Editing a nanobody against a bacterial phosphatidylinositol kinase

The target was a bacterial protein annotated as a phosphatidylinositol kinase, possibly a single domain of it. The site was a short helix and the loops beside it.

Target sequence: MRSARILNHGQVAGLLEELLDGTFRFSYDPMYLASDKPPISLTLPKSEGPFVAPTLFPYFFGLLSEGSARELQVQTLNIDEDDTFGLLVATGEDTVGSVSIERLT

The binder was a 118-residue nanobody, starting from this sequence: EVQLQESGGGLVQAGGSLRLSCAASGSLKDYALTGWYRQAPGKQREVVAVILSSGVIDYVDSVKGRFTISRDNAKNTVYLQMNSLKPEDTAVYYCNVRPFGNFSPQEWGKGTLVTVSS

Predicted starting complex, target first:
């Protein structure tokens, strides 16, 4: 199981997990739920969760590099092209918009 | 719709304890989140402690181990037990409830002043 902390404007927003069976789980941080900050995506509304999906959630998938840039990233970083969690963590360390991603495990 | 009334604030010396209560005019069990917030003079209101409808509890780091949130659904009351108080805990404390959903209106109490002297 791999996990990453999702931050919005430097504040912890939630936890993204890739389970052993390859499913993904996202949960908002309780303090973020109590804040007036917006949800990270309209498709992931602020609720107690967890959200569960068989593949990486669309919002996070949209943060990944595409086409030849993704192919170069795969080769340069030695990450499997199907490893969307690994690609997300590698890409998300350099903030995209207001959201940043910090690998925990 | 629900009305919230805080009580239990006051003046206390550093290291002391206070217990805040928030009485609700209706059922608290119908809300997704109940929490305590505080606002010190000249600062923005901040989240102190929350309890989710599932029973999950969390705190801002500065009060962990010192403050305890609890809820009594039969009495429609939420509490904040504050121990080992510090001068930086001085603020007006508010209770708040949030319904399910991102855009549903939340309800605030009127606040109770806590002053911690050094």
């Amino acid at each position: 199981m791999r996990s990453a902390r999702i931050l919005n404007h430097g504040q912890v927003a939630g936890l993204l997990e890739e389970l052993l069976d390859g499913t993904f789980r996202f949960s908002y941080d309780p303090m973020y739920l109590a804040s007036d900050k917006p949800p990270i995506s309209l498709t992931l509304p602020k609720s107690e969760g967890p959200f569960v999906a068989p593949t990486l959630f669309p919002y996070f998938f949209g943060l990944l590099s595409e086409g030849s840039a993704r192919e170069l990233q795969v080769q340069t970083l030695n990450i499997d092209e199907d490893d969307t969690f690994g690609l997300l963590v590698a890409t998300g360390e350099d903030t995209v918009g207001s959201v940043s991603i910090e690998r925990l495990t | 719709e629900v009305q919230l009334q805080e009580s239990g604030g006051g003046l206390v010396q550093a290291g002391g304890s206070l217990r805040l209560s928030c009485a609700a005019s209706g059922s608290l069990k119908d809300y997704a989140l109940t929490g305590w917030y505080r606002q010190a003079p000249g600062k923005q209101r901040e989240v102190v402690a929350v309890i989710l409808s599932s029973g999950v509890i969390d705190y801002v780091d500065s009060v962990k181990g010192r403050f305890t949130i609890s809820r009594d659904n039969a009495k429609n009351t939420v509490y904040l037990q504050m121990n080992s108080l510090k001068p930086e805990d001085t603020a007006v404390y508010y209770c708040n409830v949030r319904p399910f959903g991102n855009f549903s209106p939340q309800e605030w109490g009127k606040g109770t002043l806590v002053t911690v002297s050094s």

Effects on binding were estimated from computed structures, and none was tested experimentally. Residues are numbered sequentially along each chain, without an antibody numbering scheme.

In the starting model, binder residues L33, V47, V50, L52 and D58 covered the target's helical P30, M31, L33 and A34 (both chains had a leucine at 33). Binder Y37 and R98 hydrogen-bonded to the backbone of target A34. On either side, binder R98 and Q106 engaged target D36, and binder S53 and S54 engaged target E48.

1. The Y59P variant was compared with the starting design, and its predicted binding was far worse. Binder Y59, in CDR2, had only grazed target M31, yet with proline no reliable complex could be modelled. So slight a contact hardly explained the loss. Proline, which lacks an amide hydrogen, may have distorted the strand.

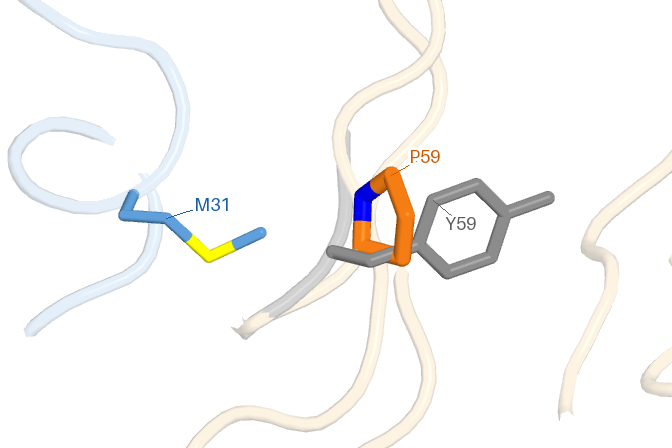
Y59P near target M31, with the old side chain in gray, the new one in orange and the target residue in blue. Here and below, any dashes link polar atoms that lie close in one sampled model; some don't hold up in repeat predictions, and the text doesn't count them.

2. Following V56T, the complex was predicted to be about as stable as before. This CDR2 valine had brushed target P30 and E48, while the similarly sized threonine brushed only P30. A hydroxyl apparently mattered little at the rim, and the starting sequence remained the working design.

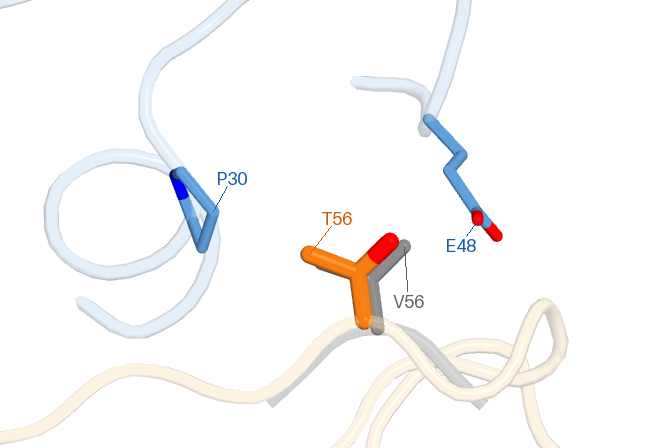
V56T beside target P30 and E48.

3. Given S104G, the binder was expected to bind much as before. Neither serine nor glycine at this CDR3 position made a lasting contact with the target, so there was little to gain or lose. The edit was set aside.

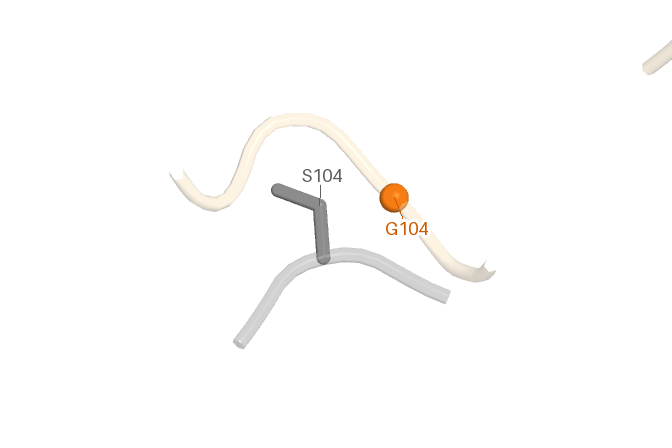
S104G, with no target residue close enough to draw.

4. Predicted affinity for Y59M+N102Q was essentially unaltered. Methionine skimmed target M31 just as tyrosine had, and glutamine in CDR3 gave up the asparagine's faint contacts with target P39 and K46. Both side chains seemed peripheral, and neither edit was kept. The tolerance of methionine also suggested that proline's earlier effect lay in the backbone.

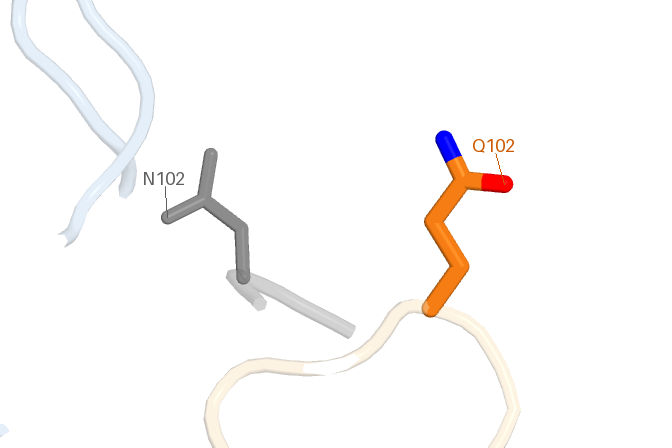
N102Q, with the old binder laid onto the new pose and no target residue near enough to draw.

5. With D58R, the binder ranked alongside the working design in predicted binding. Arginine preserved this CDR2 position's packing against target P30 and M31 and removed a like-charge pairing with target D29, while binder Y37 gained packing against target A34. Those changes looked attractive but brought no net benefit, perhaps because solvent already screened the repulsion. D58 stayed.

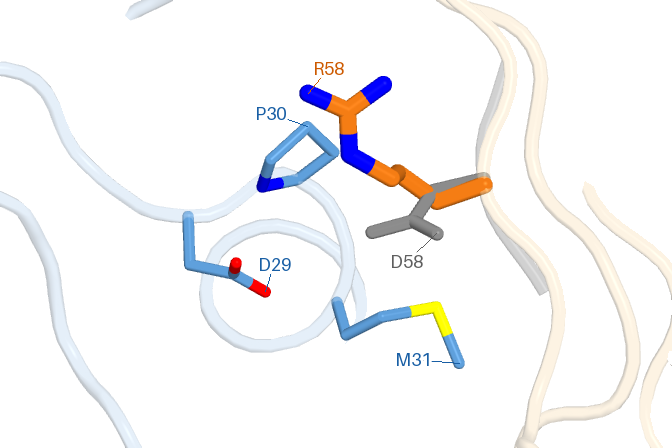
D58R with target D29, P30 and M31.

6. Modelling V56A+R98S suggested much poorer binding, with no dependable pose. Binder V56 had been marginal, but R98 in CDR3 had lain against target A34, hydrogen-bonded to its backbone and formed a salt bridge with target D36. Serine has neither that reach nor that charge, making R98S the likelier cause, although the edits were not separated.

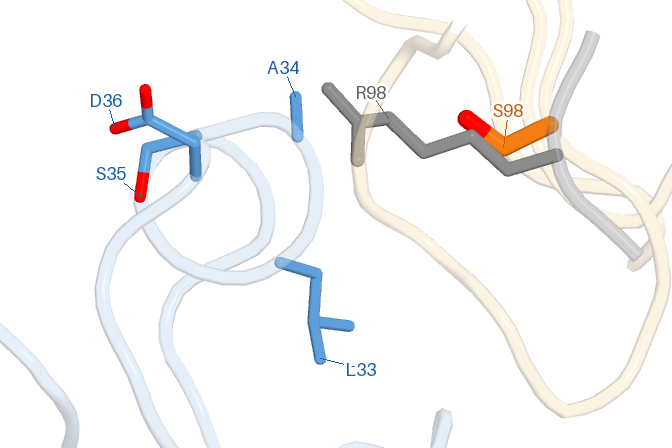
R98S with target L33, A34, S35 and D36.

7. The F100E+S104G variant was judged against the working design, and its computed binding was better. In CDR3, F100 had made no steady contact, whereas glutamate rested against target S47 and hydrogen-bonded to it. Binder L52 also gained packing against target L33. Position 104 still made no lasting contact, and S104G alone had been neutral, so the gain probably came from offering an acceptor to this polar loop. Both edits entered the working design.

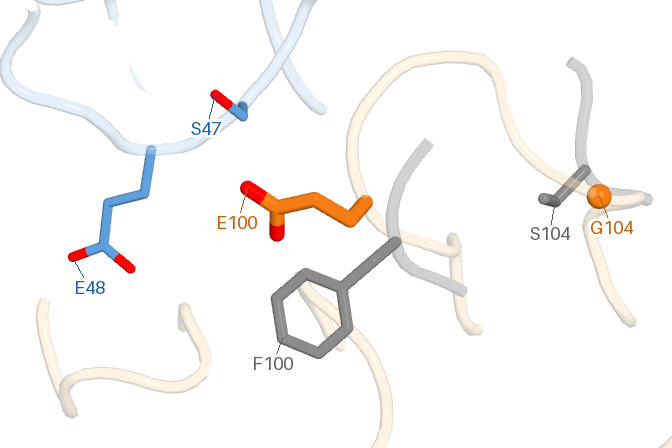
F100E+S104G with target S47 and E48.

8. Following S54G, the complex was predicted to be far less stable, and the binder could not be placed with confidence. S54 in CDR2 had hydrogen-bonded to target E48 through both backbone and side chain. Glycine removed a hydroxyl well suited to that carboxylate and may also have loosened the turn.

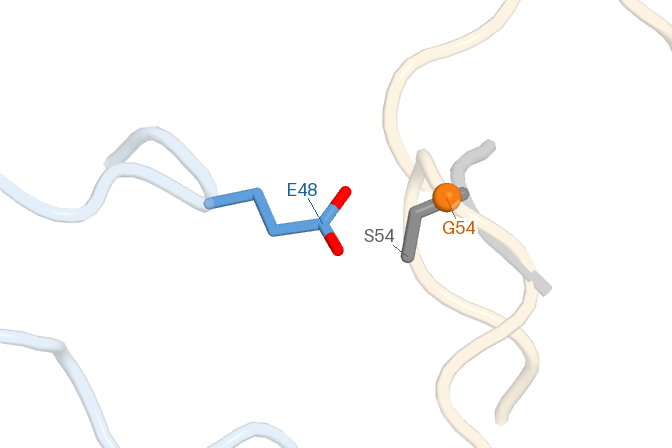
S54G near target E48, with the variant laid onto the earlier design's pose.

9. Given L33F, the binder was expected to bind far more weakly. Its CDR1 leucine had fitted against target L33 and A34, but phenylalanine retained only target L33. Binder V47 and R98 also lost packing against target A34, as though the larger ring had propped the surfaces apart.

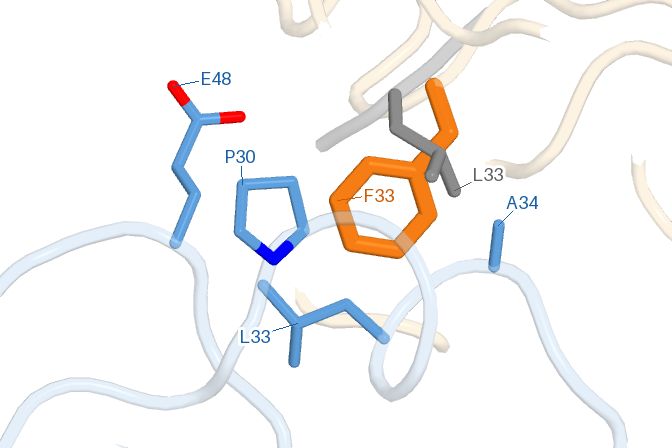
Binder L33F with target P30, L33, A34 and E48.

10. Predicted affinity for D58F+R98Q was severely compromised, and no convincing pose emerged. Binder D58 had sat against target P30 and M31. Binder R98, though near the like-charged target K46, had bonded to the backbone of target A34 and S35 and paired with D36. Glutamine could not supply that salt bridge, but the bulky phenylalanine may have contributed too.

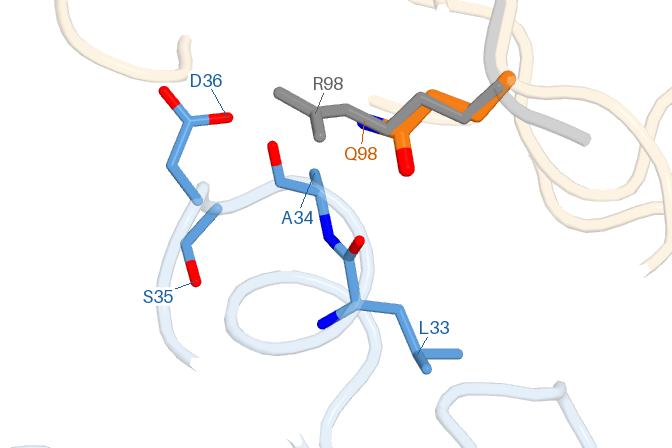
R98Q with target L33, A34, S35 and D36, the variant laid onto the earlier design's pose.

11. With L52A+R98G, the binder fell far below the working design in predicted binding, again without a reliable pose. Alanine shortened a CDR2 leucine that had spanned target P30, L33 and E48, while glycine removed the arginine's reach to target A34, S35 and D36. Either loss might have been enough.

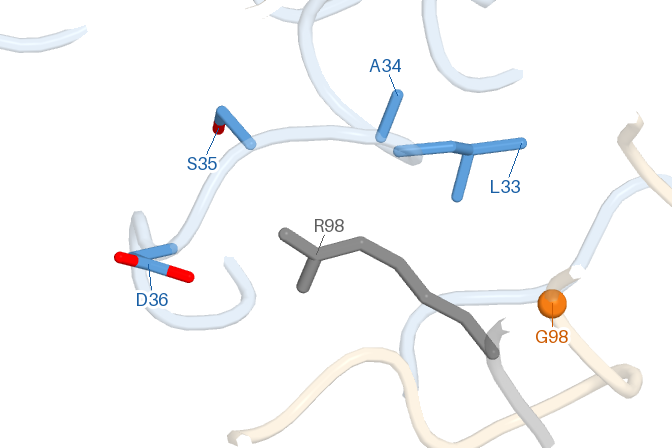
R98G with target L33, A34, S35 and D36.

12. Modelling S53R suggested better binding to the target. By this stage the CDR2 serine made only glancing contact with target E48, and arginine did the same, so the contacts did not explain the gain. Longer-range attraction to the glutamate was one possibility. R53 joined the working design.

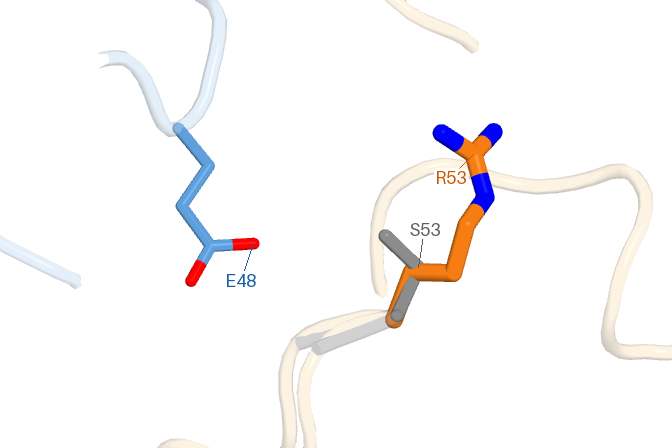
S53R beside target E48.

13. The S54G variant was assessed against the new working design, and its predicted binding was worse. The serine's side-chain hydrogen bond to target E48 gave way to one from the glycine backbone. The penalty was smaller than before, but both backgrounds favored serine, probably for its hydroxyl.

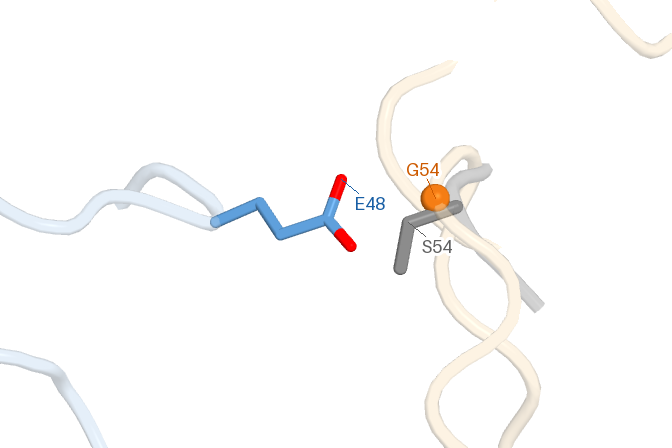
S54G beside target E48.

14. Following V56T+E100F, the modelled complex was less stable. Threonine kept the valine's light contacts with target P30 and E48, while phenylalanine lost the glutamate's hydrogen bond and packing with target S47. Binder S54 regained a backbone hydrogen bond to target E48, without making up the difference. Since V56T had earlier been neutral, the reversal at 100 was the probable cause.

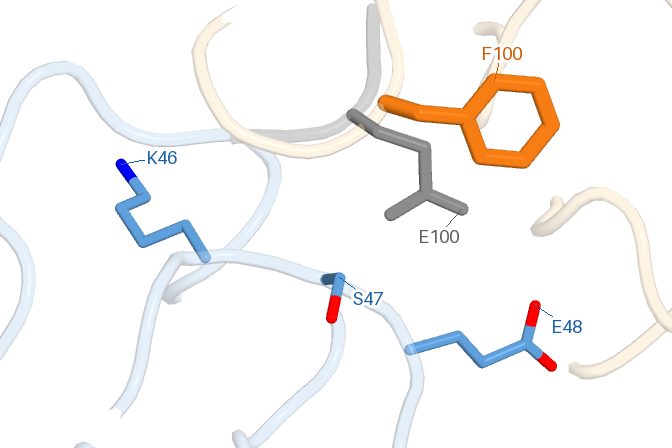
E100F with target K46, S47 and E48.

15. Given A32L+Y59L, the binder was expected to bind better. In CDR1, A32 had made no steady contact, but leucine reached target L33, S47 and E48. Binder L59 merely brushed target M31, as tyrosine had. Elsewhere, binder S54 gained its backbone bond to target E48, and binder E100 lost its hydrogen bond to target S47. Added packing between helix and loop was a plausible explanation, though neither edit was tried alone. Both were carried forward.

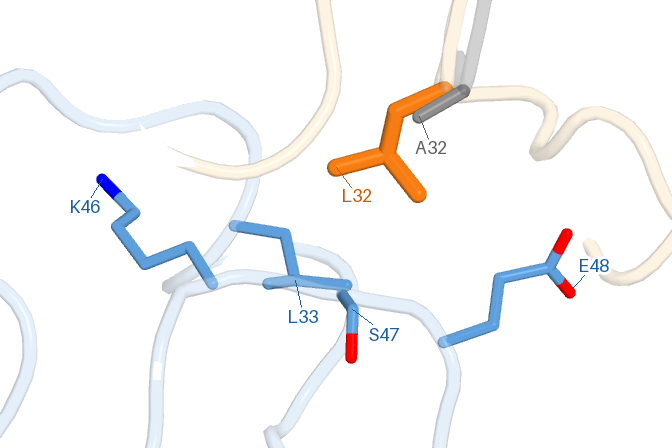
A32L with target L33, K46, S47 and E48.

16. Predicted affinity for L33I+E100A was reduced. Isoleucine still met target L33 and A34, but binder V50 lost its packing against A34, while binder R98 gained some against target S35. Glutamate had lightly touched target K46, S47 and E48, and alanine grazed only K46. Isoleucine's branching may have shifted the fit, or the missing charge near the lysine may have mattered. Neither edit was kept.

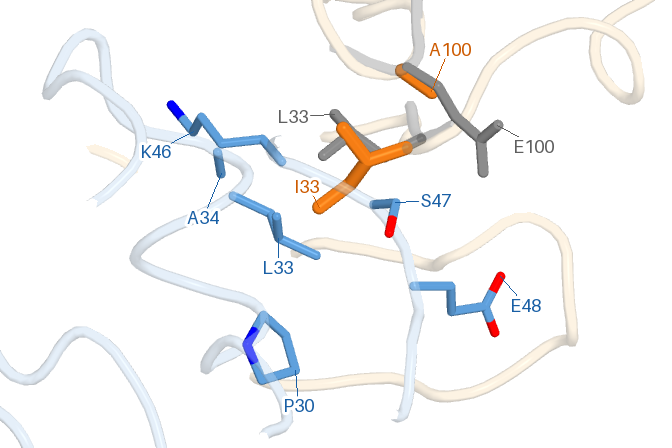
Binder L33I+E100A with target P30, L33, A34, K46, S47 and E48.

The best design was variant 15, carrying A32L+S53R+Y59L+F100E+S104G. Its predicted binding was far better than that of the starting design, and its interface was modelled with confidence.

Final sequence: EVQLQESGGGLVQAGGSLRLSCAASGSLKDYLLTGWYRQAPGKQREVVAVILRSGVIDLVDSVKGRFTISRDNAKNTVYLQMNSLKPEDTAVYYCNVRPEGNFGPQEWGKGTLVTVSS

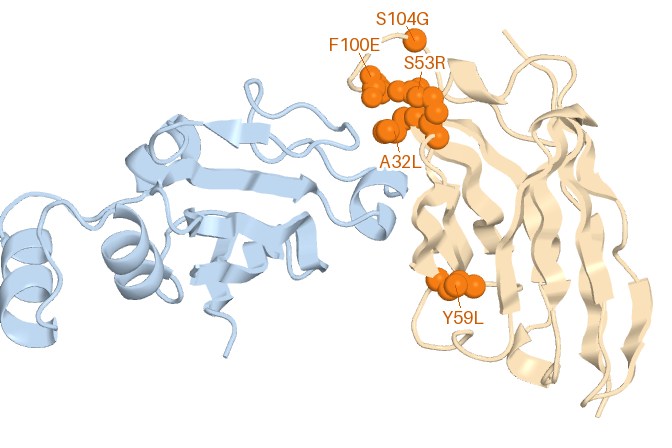
The whole final complex, with the target in pale blue, the binder in pale orange and the side chains that differ from the start as orange spheres.

Overall, the predictions favored a close aliphatic cover over target P30, M31, L33 and A34, supplied by binder L33, V47, V50 and L52 and extended toward the loop by L32. Polar groups surrounded that patch. On one side, binder R98 offered a long, positive side chain to target D36 and the nearby backbone, supported by binder Y37 and Q106. On the other, the models favored serine at binder position 54 and arginine at 53 near target E48, and glutamate over phenylalanine at 100, although its hydrogen bond did not persist. Binder G101 added a backbone-to-backbone bond with target K46.

The substitutions V56T, D58R and S104G made little predicted difference alone. The models disfavored proline at binder position 59, glycine at 54 and phenylalanine at 33, as well as every variant that replaced R98, though each of those carried a second edit.